Target, a HAD family phosphatase from Verrucomicrobiota: MIRLIVFDLGNLLFRVDHSEAWEETRKHTTLDEDNLTRRFYGSGEMIENLIGELDDDDFFEQLQRSLEIQLEPNRLKSIWTGIFSPIEDRLATVFELRDHYQLGVISNISRFHSEHLERRFPVMQAFSKKTYSWACGYMKPRPEPFQAMLSESGLKPEECLFVDDQERHAEAARKLGWRAEQVALSDDLRSTLDSTLNPSCNVDR

Starting antibody Fv: VH: QVQLVQSGAEVKKPGASVKVSCKASGYKFDFYPTHWVRQAPGQGLEYMGWILPYLDKTNYAQKFQGRVTMTRDTSISTVYMEVRRLRSDDTAVYYCATKKRKNFVWGQGTLVTVSS VL: DIVMTQSPSSLSASVGDRVTITCRASQNNGLPVHWYQHEPGKAPKLLIYADDELMGGVTSRFSGSGSGTDFTLTISTLQPEDFATYYCLQEDGFPWTFGGGTKVDIK

A model of the two together, with the target as the first chain:
Amino acid sequence: MIRLIVFDLGNLLFRVDHSEAWEETRKHTTLDEDNLTRRFYGSGEMIENLIGELDDDDFFEQLQRSLEIQLEPNRLKSIWTGIFSPIEDRLATVFELRDHYQLGVISNISRFHSEHLERRFPVMQAFSKKTYSWACGYMKPRPEPFQAMLSESGLKPEECLFVDDQERHAEAARKLGWRAEQVALSDDLRSTLDSTLNPSCNVDR
Amino acid sequence: QVQLVQSGAEVKKPGASVKVSCKASGYKFDFYPTHWVRQAPGQGLEYMGWILPYLDKTNYAQKFQGRVTMTRDTSISTVYMEVRRLRSDDTAVYYCATKKRKNFVWGQGTLVTVSS
Amino acid sequence: DIVMTQSPSSLSASVGDRVTITCRASQNNGLPVHWYQHEPGKAPKLLIYADDELMGGVTSRFSGSGSGTDFTLTISTLQPEDFATYYCLQEDGFPWTFGGGTKVDIK
Repeated sequence: MIRLIVFDLGNLLFRVDHSEAWEETRKHTTLDEDNLTRRFYGSGEMIENLIGELDDDDFFEQLQRSLEIQLEPNRLKSIWTGIFSPIEDRLATVFELRDHYQLGVISNISRFHSEHLERRFPVMQAFSKKTYSWACGYMKPRPEPFQAMLSESGLKPEECLFVDDQERHAEAARKLGWRAEQVALSDDLRSTLDSTLNPSCNVDR
Repeated sequence: QVQLVQSGAEVKKPGASVKVSCKASGYKFDFYPTHWVRQAPGQGLEYMGWILPYLDKTNYAQKFQGRVTMTRDTSISTVYMEVRRLRSDDTAVYYCATKKRKNFVWGQGTLVTVSS
Repeated sequence: DIVMTQSPSSLSASVGDRVTITCRASQNNGLPVHWYQHEPGKAPKLLIYADDELMGGVTSRFSGSGSGTDFTLTISTLQPEDFATYYCLQEDGFPWTFGGGTKVDIK
């Protein structure tokens, strides 16, 4: 019997859109798009930040220098904070589930983003257990985030359902014995949860 | 302590393949690229490419496209670099390396000798 | 890709000499240049990080300078242990771009 439902955040409960942040950032550098892309993805600093080995302030200072951005690091951080928007019908579903299940989060996320979401969106208070990559030191699809959630909850893997927009993350949970569903932005979260949580009824239905 | 330990020296004939291992310890190797660099006798250091174990993502320098394959086994914190269709000019010491902040850490090197 | 042109390719010098080695990047991309000492059969040793930062445990005889496209490694008073090959490296996340190397030999 499922006792804990664990959700991803980005592109599951919140839409993530980088386009405005990139548009604003590009106004403050003379690097062309190929150079920006090469330096941003090739440095490894984004991954270090996501696993908590490079704090947010240092990350934005290094990003400002590496991308030759003519903005103060705190202004750059502010631009990138607002890339999340809520998926209201899915948040409503989470609020309904809280009365029947324990709820948790496993998310690959920066500290400043997790703090922003917790301050701004009441749904974050519905999750009694949260595993953020910056805090546990590992990202999905590594097993460590799932193992941390199990340890915190004291539950068996077969009592846990994991929901994520990426199949490779759902598969990582299944390899550890969890129930898991991949739910894309175009899918119906409520229908998937109904099917998964109530998979069998009387066979005569 | 960050360490990279490579497999031992190898002697190969032209046309064969060689696979060099690089075992990582002291850091979360999945999340950092492992770079490969070689040095032929009397030559400078030559960059070969990298693998990022977390995504199983590779990028090869143009000279090595099609002849080099990098793989990983995350269960034993090890990356592998294979050179196929060996030629005598592939005789070199092969190094793995990683960067963590300003610390560049290198393996001890693996001599591969290609002789007929 | 960036090309690092290192000069000279080799030099002969005596103990006590001042040695200067240069690297030129094919374009100014604002990325740091590192300097390595390398003896065959050993792992390369990082001497200078990001143009001018001397690494811990490296003698102050070594110094780095430069900006833009032109970078210099200086050995103020050459010692017997300094006879090696020296490389500049510009690191930009990918790829690592090495200079051609400078072999410093006994005169």

The site spans helical residues, including Arg38, Arg39, Ile47, Glu48 and Ile51, and loops carrying Glu53, Glu68 and Gly137 through Arg142. Binder residues are marked HC (heavy chain) or LC (light chain), numbered sequentially along each; unmarked residues are the target's. All structures and outcomes here are computed, and none has been tested experimentally.

Problem: HC Lys28 forms a salt bridge with Glu53 and contacts Gly137 and Tyr138. HC Phe31 sits against Ile47, Ile51, Tyr138, Met139 and Arg142, while HC Leu55 grazes Arg168. What do HC Lys28Ser, Phe31Arg and Leu55Asp do together?

Solution: Predicted binding is much weaker than for the starting design, with no reliable pose. Losing a salt bridge and putting charge into a largely hydrophobic patch could both contribute.

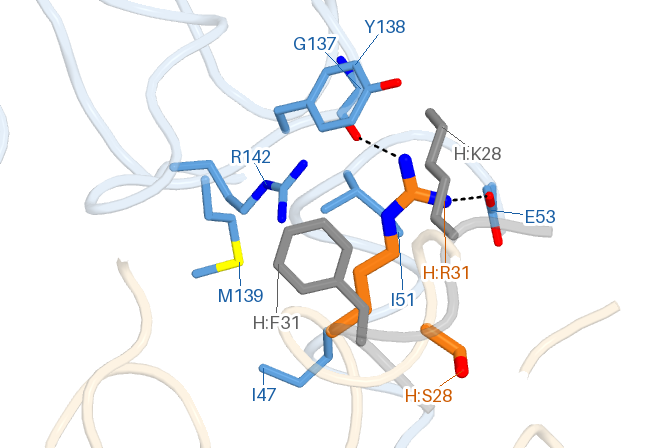
HC Phe31Arg and Lys28Ser near Ile47, Glu53 and Tyr138, with old side chains gray, new ones orange and target residues blue. The close-ups each come from a single predicted structure, whose polar contacts are dashed; the text goes by what most predictions agree on, which may be fewer bonds.

Problem: LC Asn29, in CDR-L1, brushes Arg39 and Glu68. What if LC Asn29Phe accompanies HC Phe31Val, in CDR-H1?

Solution: This candidate has weaker predicted binding and an uncertain placement. Valine may be too short to span the patch, though either substitution could be responsible.

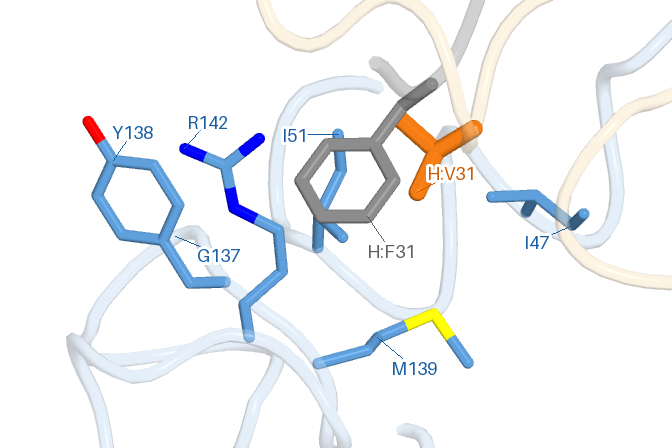
HC Phe31Val beside Ile47, Ile51 and Met139.

Problem: HC Tyr32 rests on Glu48 and hydrogen-bonds to Glu53. HC Tyr54 lies along Met139 to Pro141, bonding to the Lys140 backbone. How do HC Tyr32Leu, Tyr54Arg and Leu55Tyr fare?

Solution: Much weaker binding is predicted, and no dependable pose emerges. Removing two tyrosines that both pack and hydrogen-bond is a plausible cause.

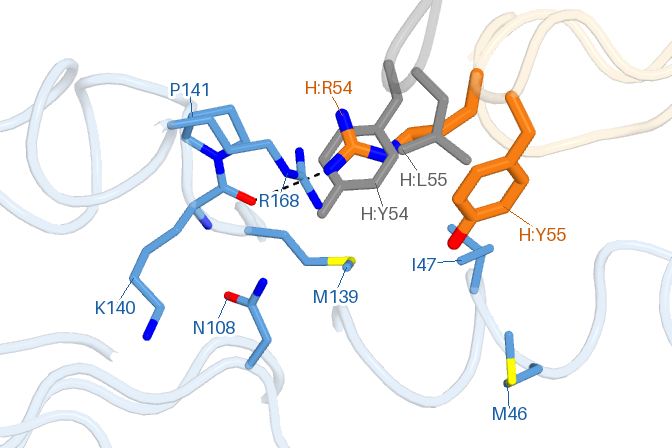
HC Tyr54Arg and Leu55Tyr near Met139, Lys140 and Arg168.

Problem: HC Asp30 pairs with Arg142, beside the HC Phe31 ring. What follows from HC Asp30Trp with Phe31Ile?

Solution: Predicted binding becomes much weaker, and the pose is unresolved. A charge pair and a ring disappear together, so their effects cannot be separated.

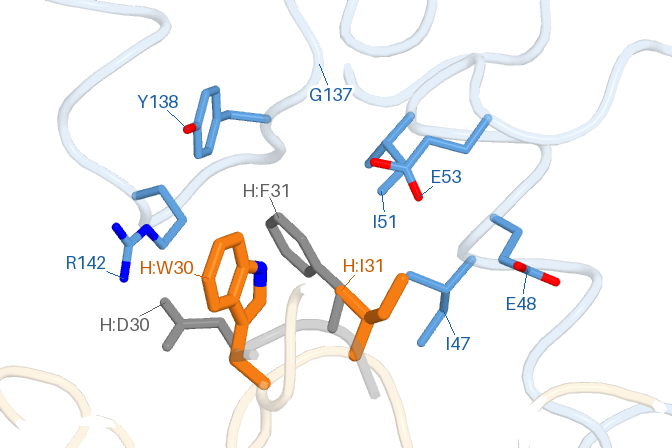
HC Asp30Trp and Phe31Ile near Ile47, Tyr138 and Arg142.

Problem: What does HC Asp30Thr do alone, opposite Arg142?

Solution: It gives much weaker predicted binding, without a trustworthy pose. Threonine is polar but neutral, which suggests that the salt bridge itself matters.

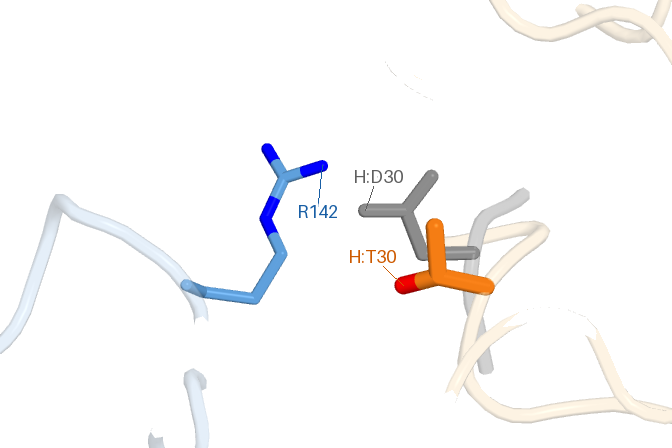
HC Asp30Thr opposite Arg142.

Problem: LC Leu31 leans on Arg39, and LC Phe94 skims Arg38 and Gly42. What about LC Leu31Trp with Phe94Asp?

Solution: Predicted binding is essentially unchanged, so the starting design remains the running best. The tryptophan still leans on Arg39, and the aspartate finds no lasting partner. Apparently the phenylalanine contributes little, unless opposing effects cancel.

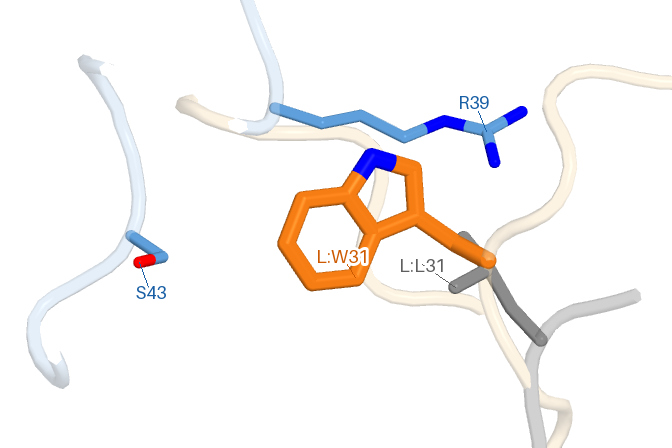
LC Leu31Trp beside Arg39 and Ser43.

Problem: Suppose that lightly engaged CDR-L3 ring changes by itself. How does LC Phe94Arg compare?

Solution: Predicted binding is stronger, and this candidate becomes the running best. The arginine only grazes Tyr41, Gly42 and Ile47, while HC Tyr54 loses touch with Pro141, so the contacts do not explain the gain.

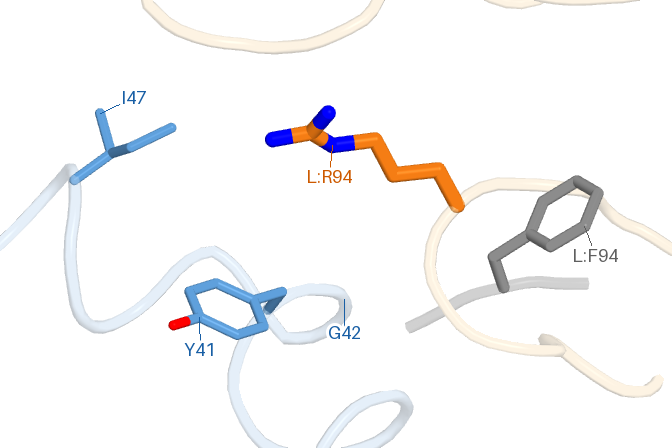
LC Phe94Arg near Tyr41, Gly42 and Ile47.

Problem: HC Lys100, in CDR-H3, forms a salt bridge with Glu53. What happens when HC Lys100Arg joins LC Leu31Phe and Arg94Thr, at the positions facing Arg39 and Gly42?

Solution: Binding is predicted to be weaker than for the running best. HC Arg100 scarcely reaches Glu53, LC Phe31 moves to Arg65 and Ser66, and LC Thr94 meets Arg38 and Gly42. The binder shifts, and its new contacts seemingly fail to repay the lost salt bridge and the hydrogen bonds lost to Glu48 and Arg39.

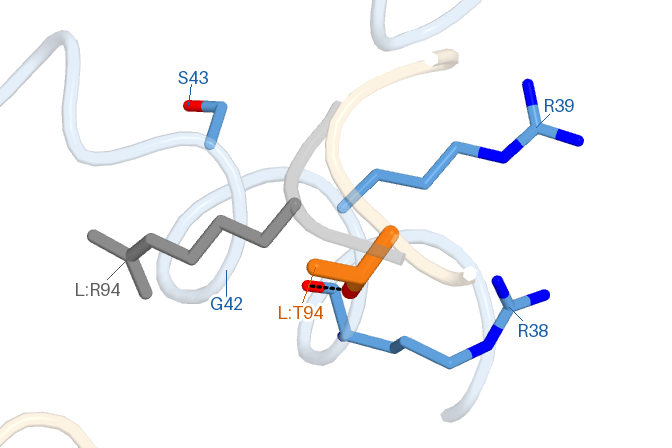
LC Arg94Thr near Arg38 and Gly42, with the old binder overlaid on the new pose.

Problem: HC Asp30 holds Arg142, HC Phe31 covers the hydrophobic patch, and LC Arg94 skims Gly42. What comes of HC Asp30Leu and Phe31Leu with LC Arg94Gln?

Solution: The prediction is much weaker binding, with no settled pose. Given the HC Asp30Thr result, losing the carboxylate might be enough.

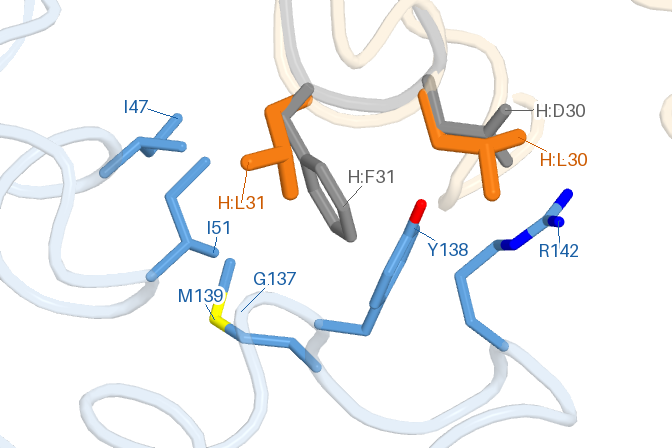
HC Asp30Leu and Phe31Leu near Ile47, Tyr138 and Arg142, overlaid on the earlier pose.

Problem: In the running best, HC Tyr32 hydrogen-bonds to both Glu48 and Glu53. How does HC Tyr32Lys suit these acids?

Solution: Predicted binding is weaker. The lysine forms a salt bridge with Glu48, but HC Lys100 loses its own with Glu53. Tyrosine probably serves both acids without crowding positive charges together.

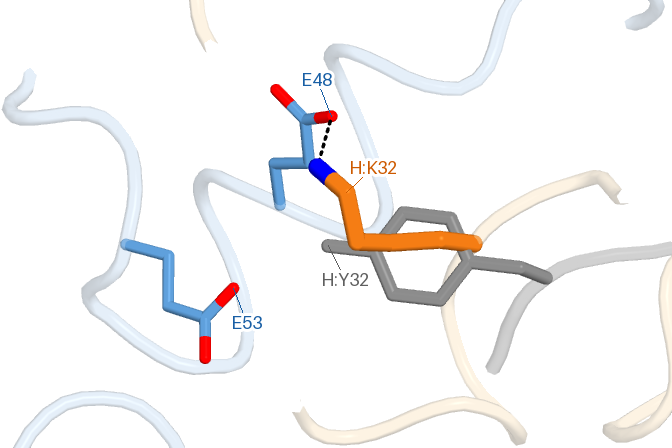
HC Tyr32Lys beside Glu48 and Glu53.

Problem: What does HC Phe31Gly, alone, do at the patch around Ile47 and Tyr138?

Solution: Predicted binding is much weaker, and the binder cannot be placed reliably. Glycine offers no side chain and loosens the loop, so the ring's packing is likely a central support.

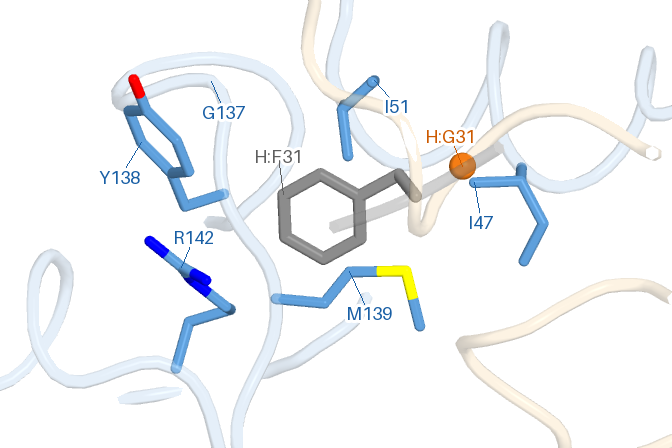
HC Phe31Gly facing Ile47, Ile51, Tyr138 and Met139.

Problem: LC Asp92 lies against Arg38 in a salt bridge. What is the effect of LC Asp92Trp?

Solution: Weaker binding is predicted. In an altered pose, the tryptophan merely brushes Arg39, Gly42 and Ser43, evidently a poor exchange for a charge pair.

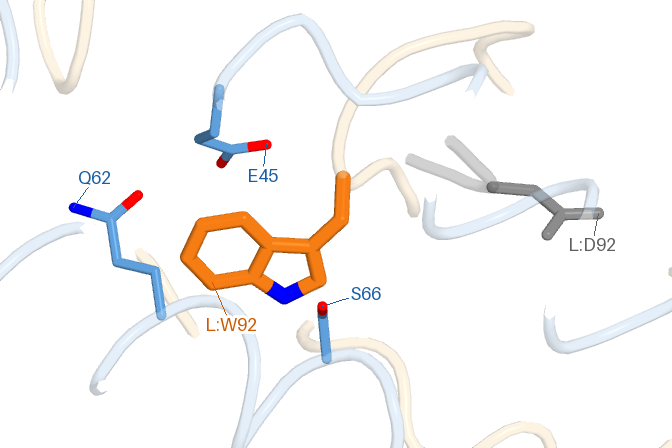
LC Asp92Trp with Glu45, Gln62 and Ser66, the old binder overlaid on the new pose.

Problem: HC Leu52, in CDR-H2, just reaches Ile47. What does its isomer do, in HC Leu52Ile?

Solution: Predicted binding turns weaker. Isoleucine keeps no stable target contact, and HC Tyr32 loses its hydrogen bond to Glu48. Branching nearer the backbone may disturb the neighboring loops.

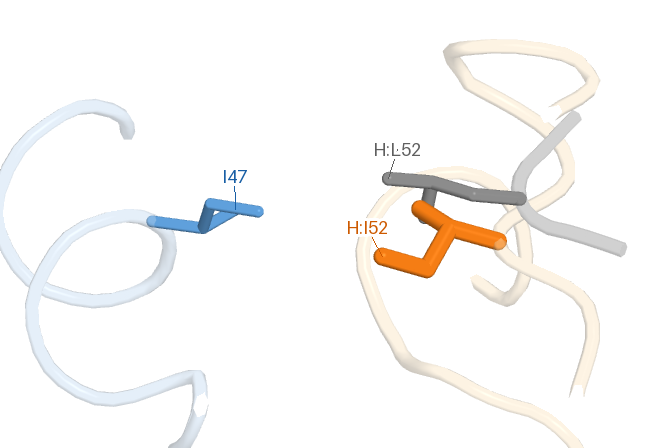
HC Leu52Ile near Ile47.

Problem: And what about a ring facing Ile47, through HC Leu52Phe?

Solution: Predicted binding stays about level, and the running best stands. The ring settles against Ile47 and HC Tyr54 regains Pro141, but the added contact brings no clear benefit.

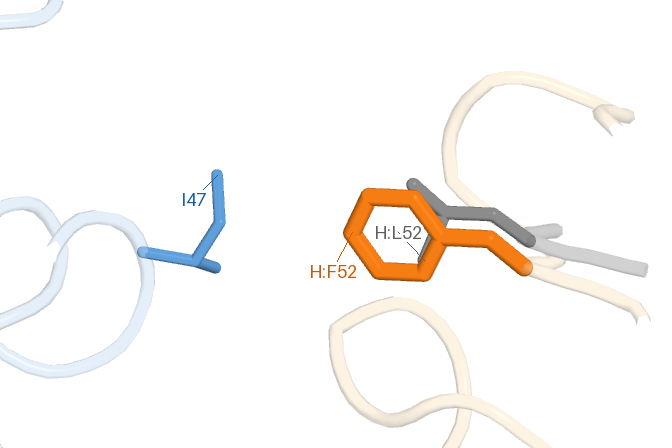
HC Leu52Phe near Ile47.

Problem: LC Val33 has no regular target contact. What if LC Val33Ala accompanies HC Phe31Tyr at the hydrophobic patch?

Solution: This candidate shows stronger predicted binding and becomes the running best. The tyrosine retains Ile47, Ile51, Tyr138 and Met139, gives up Arg142, and hydrogen-bonds to the Met139 backbone. Keeping the ring while adding a hydroxyl plausibly helps, although the alanine, still away from the target, could act indirectly.

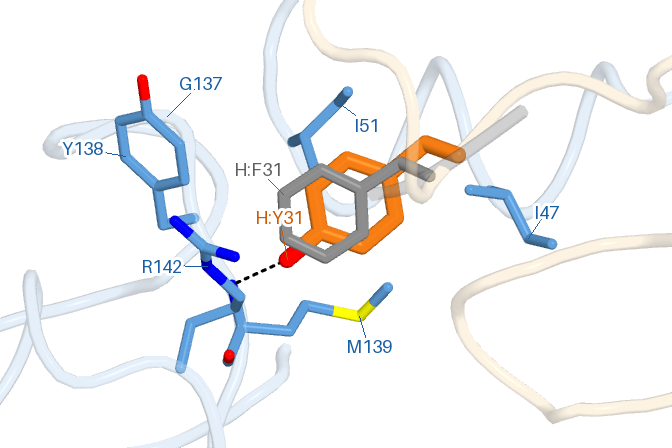
HC Phe31Tyr among Ile47, Ile51, Tyr138 and Met139.

Problem: LC Gly30 grazes Glu68, while HC Lys99 and LC Pro95 make no sustained target contact. How do HC Lys99Ser, LC Gly30Thr and LC Pro95Val fare together?

Solution: Predicted binding is stronger, and all three are carried forward. The threonine hydrogen-bonds to Arg39 and Glu68, HC Arg101 gains a salt bridge with Glu48, and HC Tyr54 again meets Pro141. The serine and valine stay off the target but may reshape their loops, so the credit cannot be assigned.

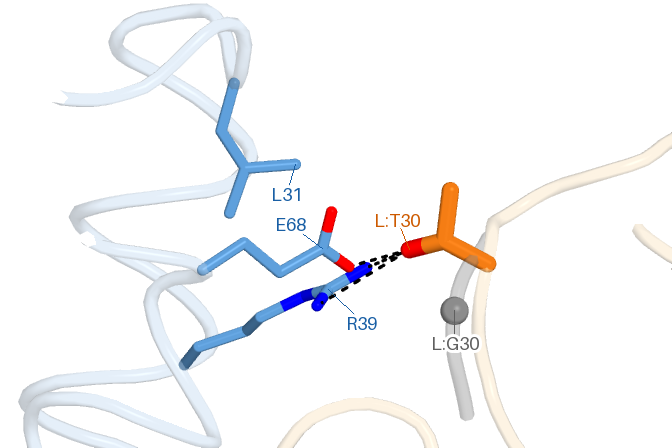
LC Gly30Thr near Leu31, Arg39 and Glu68.

The best design overall carries HC Phe31Tyr and Lys99Ser with LC Gly30Thr, Val33Ala, Phe94Arg and Pro95Val. Its predicted binding is much stronger than at the start, and its interface is confidently modelled, with LC Arg94 now hydrogen-bonding to the Tyr41 backbone.

Final sequence: VH: QVQLVQSGAEVKKPGASVKVSCKASGYKFDYYPTHWVRQAPGQGLEYMGWILPYLDKTNYAQKFQGRVTMTRDTSISTVYMEVRRLRSDDTAVYYCATSKRKNFVWGQGTLVTVSS VL: DIVMTQSPSSLSASVGDRVTITCRASQNNTLPAHWYQHEPGKAPKLLIYADDELMGGVTSRFSGSGSGTDFTLTISTLQPEDFATYYCLQEDGRVWTFGGGTKVDIK

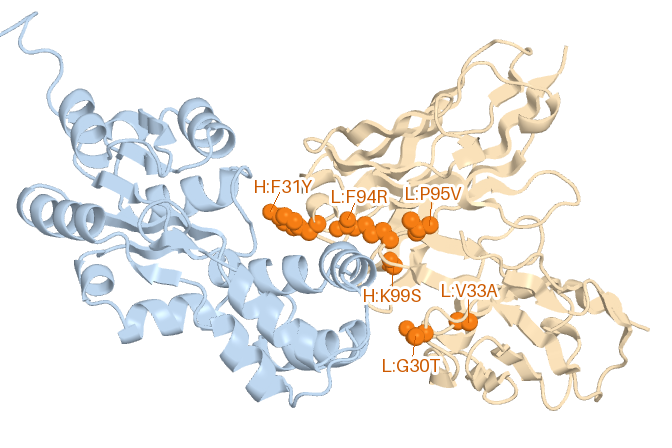
The final complex, target pale blue and binder pale orange, with side chains that differ from the start as orange spheres.

The predictions favor an aromatic ring at HC 31 against Ile47, Ile51, Tyr138 and Met139, with tyrosine in the best design. Around it, they favor carboxylates at HC 30 and LC 92, facing Arg142 and Arg38, tyrosine at HC 32 between Glu48 and Glu53, and arginine at LC 94.

Less certain, because their roles are never isolated, are HC Lys28 and Lys100 at Glu53, HC Arg101 at Glu48, HC Tyr54 along the Met139 loop, and LC Thr30 between Arg39 and Glu68. The predictions discourage neutralizing either aspartate, stripping the HC 31 ring, or placing lysine at HC 32 or isoleucine at HC 52.